Mutating a nanobody against a Sulfurovum nucleotidyl transferase domain

The nanobody covered a mixed surface on the polymerase nucleotidyl transferase domain-containing protein of Sulfurovum sp.: a hydrophobic helical face, neighbouring strands with an acidic patch, and the loops beside them. All structures and outcomes here were computed rather than measured, so every effect on binding is a prediction.

Target sequence: MDVVSVLKKIKPQLENEGFMIDGIVGSYAYGDHTAASDVDILYHVDETFVRKHHGFATFSRIAEIKQLLAEKLHKEVDLIASRGLSETAKKYMLSRVLNV

Starting nanobody: QVQLQESGGGLVQAGGSLTLSCAVSGLIFRIQALGWFRQAPGKEREFVAAILIILDYIYYTDSVKGRFTISRDNAKNTVFLQMNSLKPEDTAVYYCAALRRFGRPRGNEPGFYDYWGQGTQVTVSS

The predicted pose of the binder on its target:
């Protein structure tokens, strides 16, 4: 299973909803992942997403998307917000991003 | 591994104000939301306010709207709860909470949050 190919295929439908996949980080980006490794997916949401999913429904929809991605990838998925991070967190954790 | 440490609690007269702080340390880049809960003696922990990190989207429980303000300082990795017009019924231990992994559907429930602080006592005298 090719994580990049799967994400490229699903990306347009998520982006139509305002859920933007920015890339892959972590062990899959460095190439040192194992069969047990989580897929760390960098994401952000736009105003369309927030308008569409009010209140706590926003949290619920993000959880559903995480589960959908995990199902499509047949792997555990960890979502990492690309915005709202401190500059320190960005430097240490986002040193390599694999584009999707 | 994320650590949360609350501060700023104390004794205040009704109508007064307090500002609570929560310092966040550890693997903070993975935090998706930060929130405040409170627990009065003999009651269950209840939701007060939360902020979704990606867009600074903010939620309040109805009883605190207009009186409490949640905010954060990204440079210091700190979340705040500004509490104005305090009432005796606001008396509780206040807990900071952080969400790392989306996996539960209801963000106003304690079980939604992965990490918790030790709590800070707020006492509002009449």

Residues are numbered sequentially along each chain, not by an antibody scheme. In the starting model, CDR3 and parts of CDR2 and the framework lay against the target's helical Phe56 and Phe59. Arginines from CDR1 and CDR3 met the target's Asp38, Asp40 and Asp78, while CDR2 reached its Val45 and the loop around Arg83. Each variant was made from, and compared with, the best design so far, called the baseline.

Variant 1. R101E and F102R changed adjacent CDR3 residues. Arg101 had formed salt bridges with the target's Asp38 and Asp78. Phe102 had packed against its Phe59, Ile62 and Ala63, with a backbone hydrogen bond to Lys66. The pair was predicted to diminish binding and was dropped. No reliable pose emerged. An acid facing aspartates and a charge in a hydrophobic patch were both plausible liabilities, but their effects could not be separated.

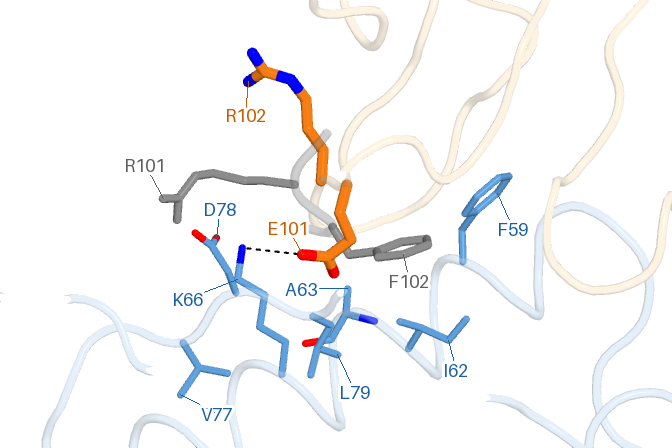
R101E and F102R near target Phe59, Ile62, Lys66 and Asp78, with old side chains in gray, new ones in orange and target residues in blue. In every panel, a dashed line is a polar contact in that particular model; a bond that most other predictions lack is treated as absent in the text.

Variant 2. G103A and N108L were made together in CDR3, where Gly103 had grazed the target's Ala63 and Asn108 had rested on its Phe56. The modelled interaction got weaker, and the baseline stood. The variant could not be placed with confidence, leaving it unclear whether the added methyl group or the loss of the polar amide was responsible.

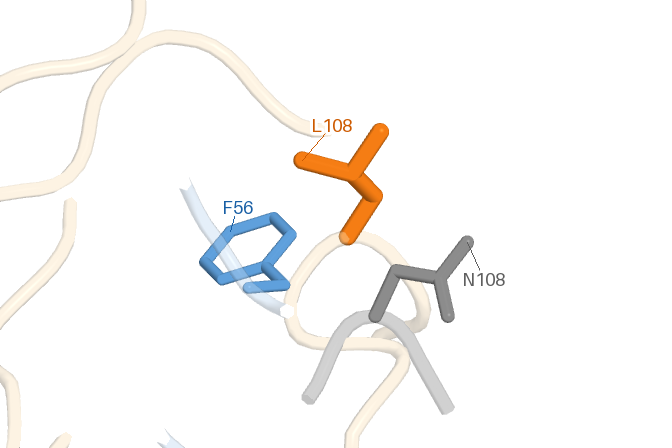
N108L beside target Phe56.

Variant 3. I53V shortened a CDR2 side chain that had packed against the target's Gly84. The mutation was predicted to be neutral and was not kept. Valine only brushed the target's Arg83 and Gly84, which suggested that isoleucine's extra carbon contributed little at this loop.

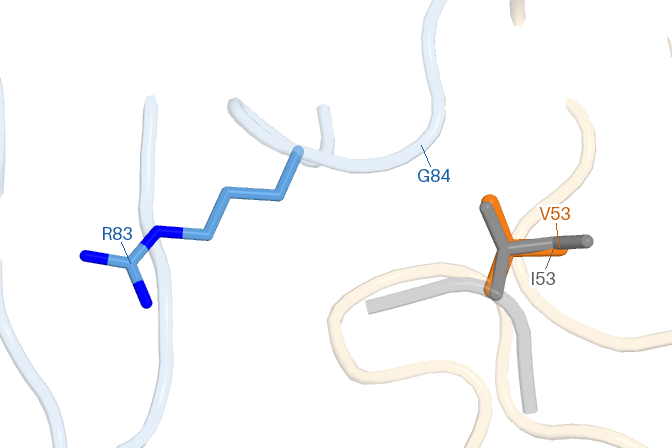
I53V next to target Arg83 and Gly84.

Variant 4. G103F and N108K replaced the glycine near the target's Ala63 and the asparagine on its Phe56. Predicted binding fell sharply, and both were discarded. There was no dependable pose to inspect. A phenyl ring may have crowded the target helix, or lysine may have been a poor neighbour for Phe56, but neither was tested alone.

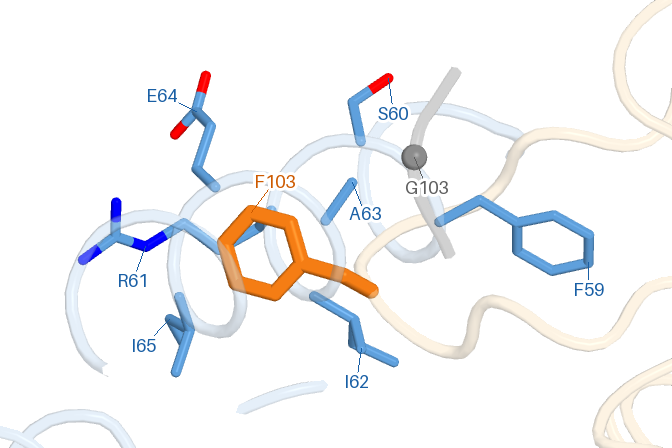
G103F, laid onto the baseline pose, beside the target stretch from Phe59 to Ile65.

Variant 5. F102L put an aliphatic side chain in place of the CDR3 ring that lay on the target's Phe59, Ile62 and Ala63. It was predicted to be deleterious, so Phe102 stayed. Although the pose was uncertain, the result suggested that hydrophobicity alone was insufficient and that the patch preferred a broad, flat ring.

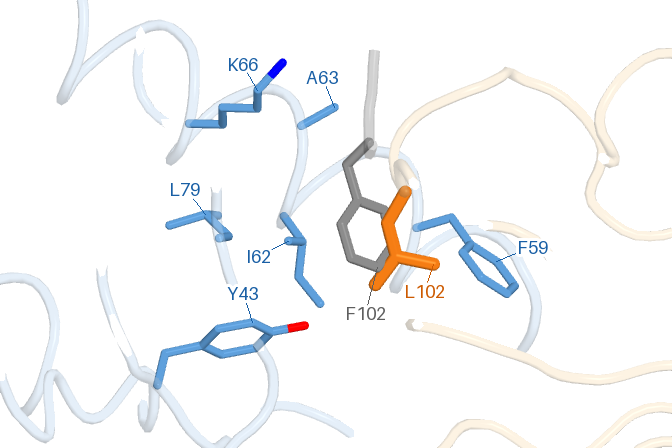
F102L among target Tyr43, Phe59, Ile62, Ala63 and Leu79.

Variant 6. R30N altered the CDR1 arginine that had paired with the target's Asp40 and Asp78. The modelled interaction weakened, and the mutation was set aside. No convincing pose was found. Short and uncharged, asparagine probably could not supply the reach or the positive charge that suited these carboxylates.

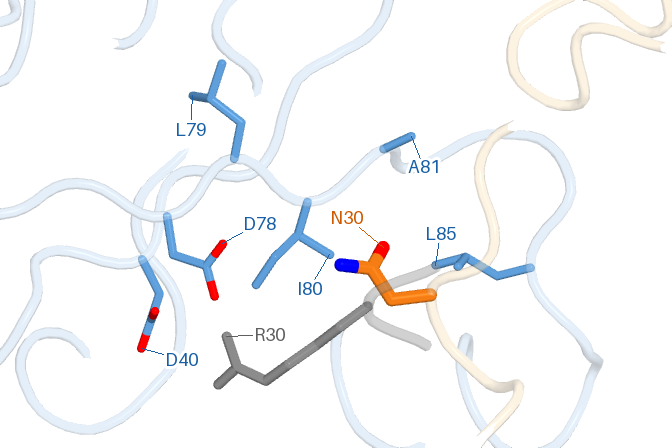
R30N near target Asp40, Asp78 and Ile80.

Variant 7. F102Y added a hydroxyl to the binder ring packed against the target's Phe59, Ile62 and Ala63. This was predicted to diminish binding and was not carried forward. The pose was again unreliable. Since the ring was preserved, the likely cost was a polar tip with too little room or no hydrogen-bond partner.

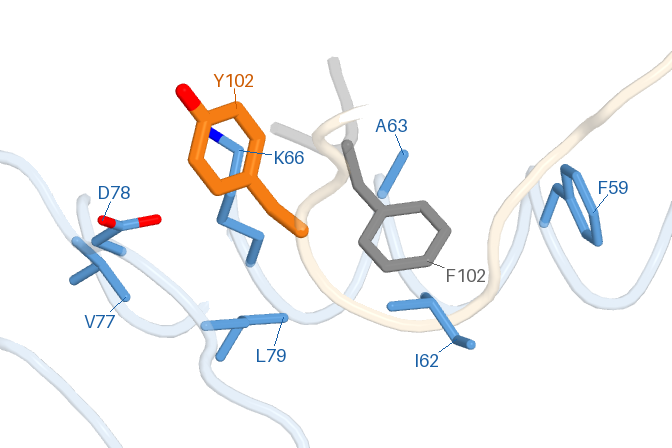
F102Y, laid onto the baseline pose, near target Phe59, Ile62, Ala63 and Leu79.

Variant 8. G107N gave a side chain to a CDR3 glycine that had lightly touched the target's Phe56 and Phe59. Predicted binding declined, and the glycine was retained. With no trustworthy pose, the cause remained open: the loop may have needed glycine's backbone freedom, or the amide may have crowded the target's rings.

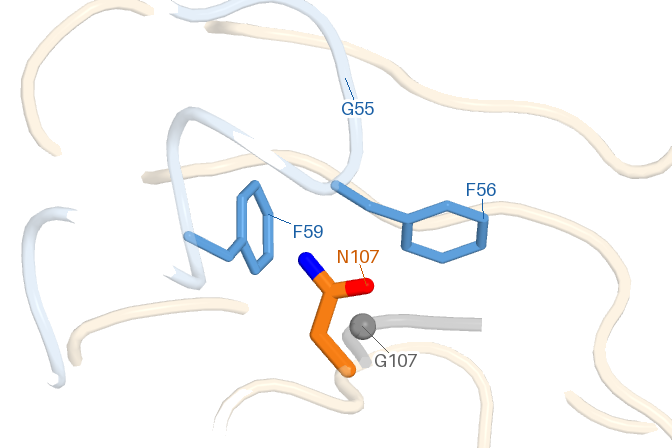
G107N beside target Gly55, Phe56 and Phe59.

Variant 9. Y59F removed the hydroxyl from the binder's Tyr59 in CDR2, which had packed against the target's Gly55, Phe56 and Phe59 and hydrogen-bonded to the Gly55 backbone. The mutation was predicted to boost binding and entered the baseline. The new ring kept the packing without the hydrogen bond, and the binder's Arg30 gained contact with the target's Ile80. In these aromatic surroundings, the bond may not have repaid the cost of taking the hydroxyl out of water.

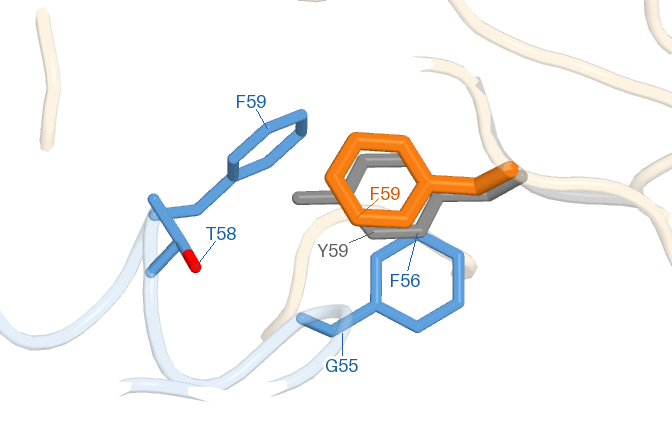
Y59F against target Gly55, Phe56, Thr58 and Phe59.

Variant 10. F102H placed an imidazole where the binder's phenyl ring had met the target's Phe59, Ile62 and Ala63. It was predicted to be strongly deleterious and was rejected. The complex could not be modelled confidently. Histidine is flat but smaller and more polar, and probably matched this nonpolar patch poorly.

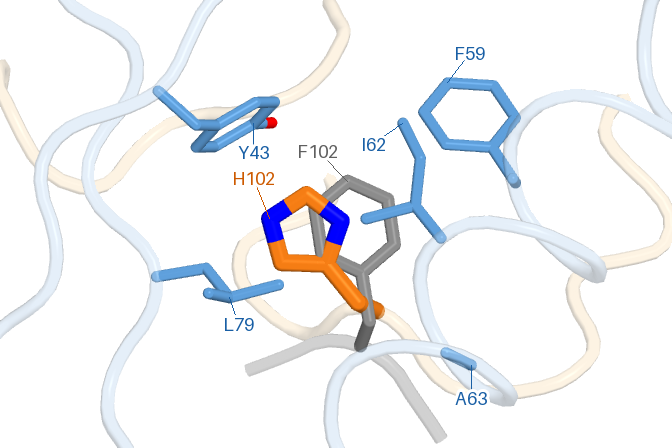
F102H among target Tyr43, Phe59, Ile62, Ala63 and Leu79.

Variant 11. G103D introduced an acid at the CDR3 glycine that skimmed the target's Ala63. Predicted binding was essentially unchanged, and the baseline kept glycine. Asp103 formed a salt bridge with the target's Lys66, while the binder's Phe102 lost its backbone hydrogen bond to that lysine. One interaction appeared to have been traded for another, and the position evidently could accept a side chain.

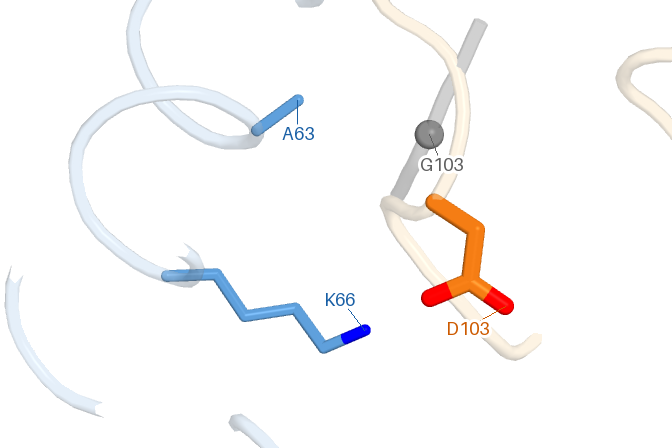
G103D near target Ala63 and Lys66.

Variant 12. I54E and I58T both fell in CDR2. Ile54 had packed against the target's Tyr43, His44, Val45, Ala81, Ser82 and Arg83, whereas Ile58 had made no persistent contact. The modelled interaction got stronger, and both mutations joined the baseline. Glu54 kept most of the packing and added hydrogen bonds to the backbone of Val45, Ser82 and Arg83, while Thr58 stayed off the target. The binder's Leu52 gained contact with target Ile62, and its Leu55 with Asp46 and Glu47, although the Arg30 contact with Ile80 and the Ile53 contact with Gly84 were lost. A carboxylate satisfying backbone NH groups was an attractive explanation, but this variant could not divide the credit.

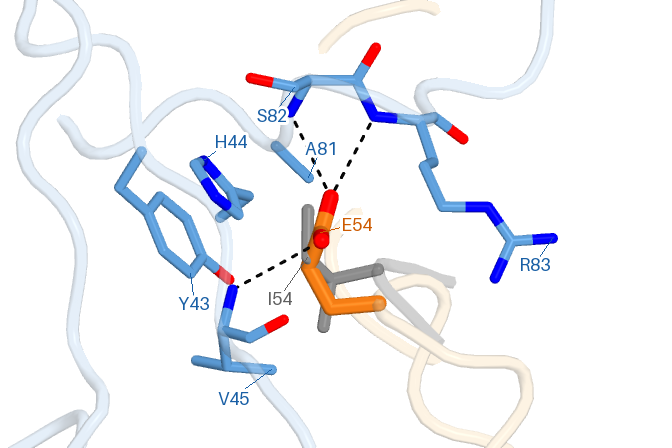
I54E among target Tyr43, His44, Val45, Ala81, Ser82 and Arg83.

Variant 13. F102V put a small, branched side chain at the CDR3 position covering the target's Phe59, Ile62 and Ala63. The modelled interaction became much weaker, so phenylalanine remained. No credible pose resulted. Valine probably left much of the patch uncovered, consistent with the milder predicted loss for the larger leucine.

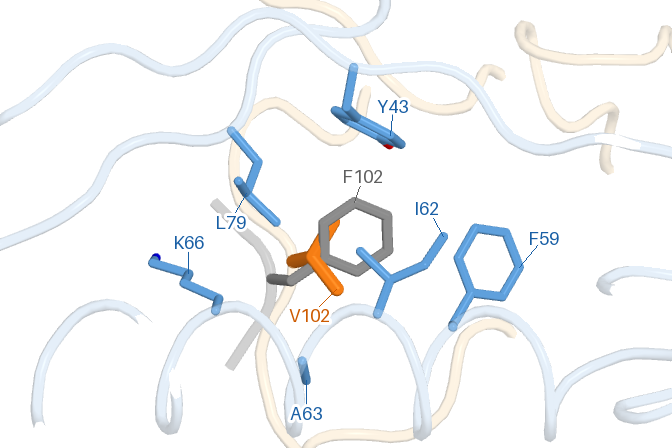
F102V near target Tyr43, Phe59, Ile62, Ala63 and Leu79.

Variant 14. E54L replaced the binder's glutamate, which had packed between the target's strands and loop and bonded to the backbone of Val45, Ser82 and Arg83. It was predicted to diminish binding greatly, and Glu54 was kept. Leucine packed against the same target residues but made none of the hydrogen bonds. The binder's Leu52, Leu55 and Tyr57 also lost contact with target Ile62, Glu47 and Thr58, respectively. With Thr58 of the binder unchanged, this comparison isolated position 54 and suggested that the carboxylate helped seat the whole of CDR2.

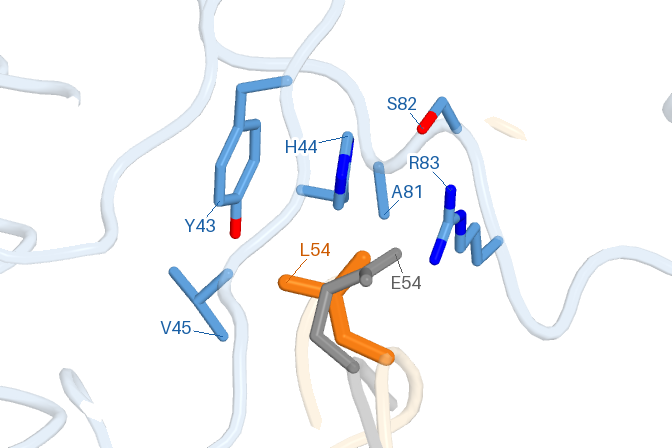
E54L among target Tyr43, His44, Val45, Ala81, Ser82 and Arg83.

Variant 15. F29S removed a CDR1 ring that, in this baseline, lay against the target's Ala89. The change was predicted to be neutral and was not adopted. Serine made only glancing contact with the target's Ile80, Gly84 and Leu85. Unlike Phe102, this phenylalanine seemed to contribute little.

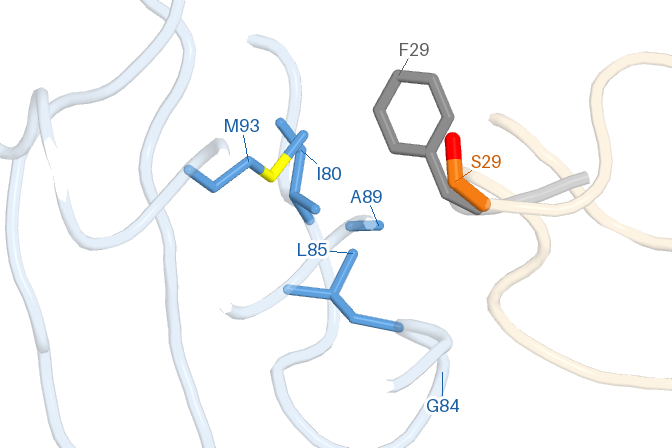
F29S near target Ile80, Gly84, Leu85, Ala89 and Met93.

Variant 16. P105L replaced a CDR3 proline that had no lasting target contact in the baseline. The mutation was predicted to be beneficial and was kept. Leu105 made no lasting contact either, but the binder's Ile53 regained the target's Gly84, and its Arg101 picked up a salt bridge with Asp78. Local contacts did not explain the gain, which may have come from releasing proline's constraint on the loop.

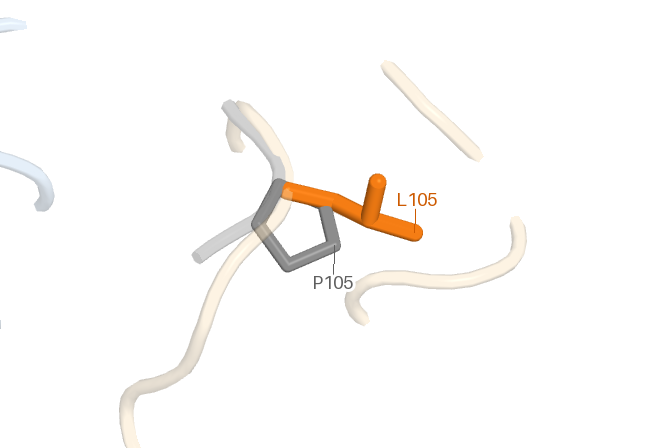
P105L, with no target residue close enough to be drawn.

Variant 16 was the best design overall, carrying I54E, I58T, Y59F and P105L. It was predicted to bind far better than the starting nanobody, and its interface was modelled with confidence.

Final nanobody: QVQLQESGGGLVQAGGSLTLSCAVSGLIFRIQALGWFRQAPGKEREFVAAILIELDYTFYTDSVKGRFTISRDNAKNTVFLQMNSLKPEDTAVYYCAALRRFGRLRGNEPGFYDYWGQGTQVTVSS

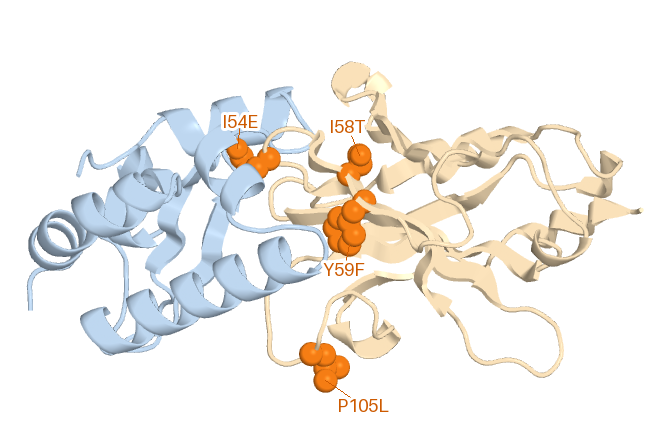
The final complex, with the target in pale blue, the binder in pale orange and side chains that differ from the start as orange spheres.

On the target's helical face, the predictions favored plain phenyl rings: binder Phe102 over Phe59, Ile62 and Ala63, and binder Phe59 over Gly55, Phe56 and Phe59. At the site lined by the target's Val45, Ser82 and Arg83, they favored glutamate at position 54, which in the final model both bonded to the backbone and formed a salt bridge with Arg83. The acidic patch suited long, positive side chains, with binder Arg30 on Asp40 and Asp78 and binder Arg101 on Asp38 and Asp78, although Arg101 was never mutated alone. Leucine was preferred to proline at binder position 105, apparently indirectly, while positions 29, 53 and 103 each tolerated a substitution.

The predictions argued against aliphatic, polar or hydroxylated replacements for binder Phe102, a purely hydrophobic residue at 54, and asparagine in place of Arg30 or Gly107. They also disfavored both paired changes at 103 and 108, without showing which position was responsible.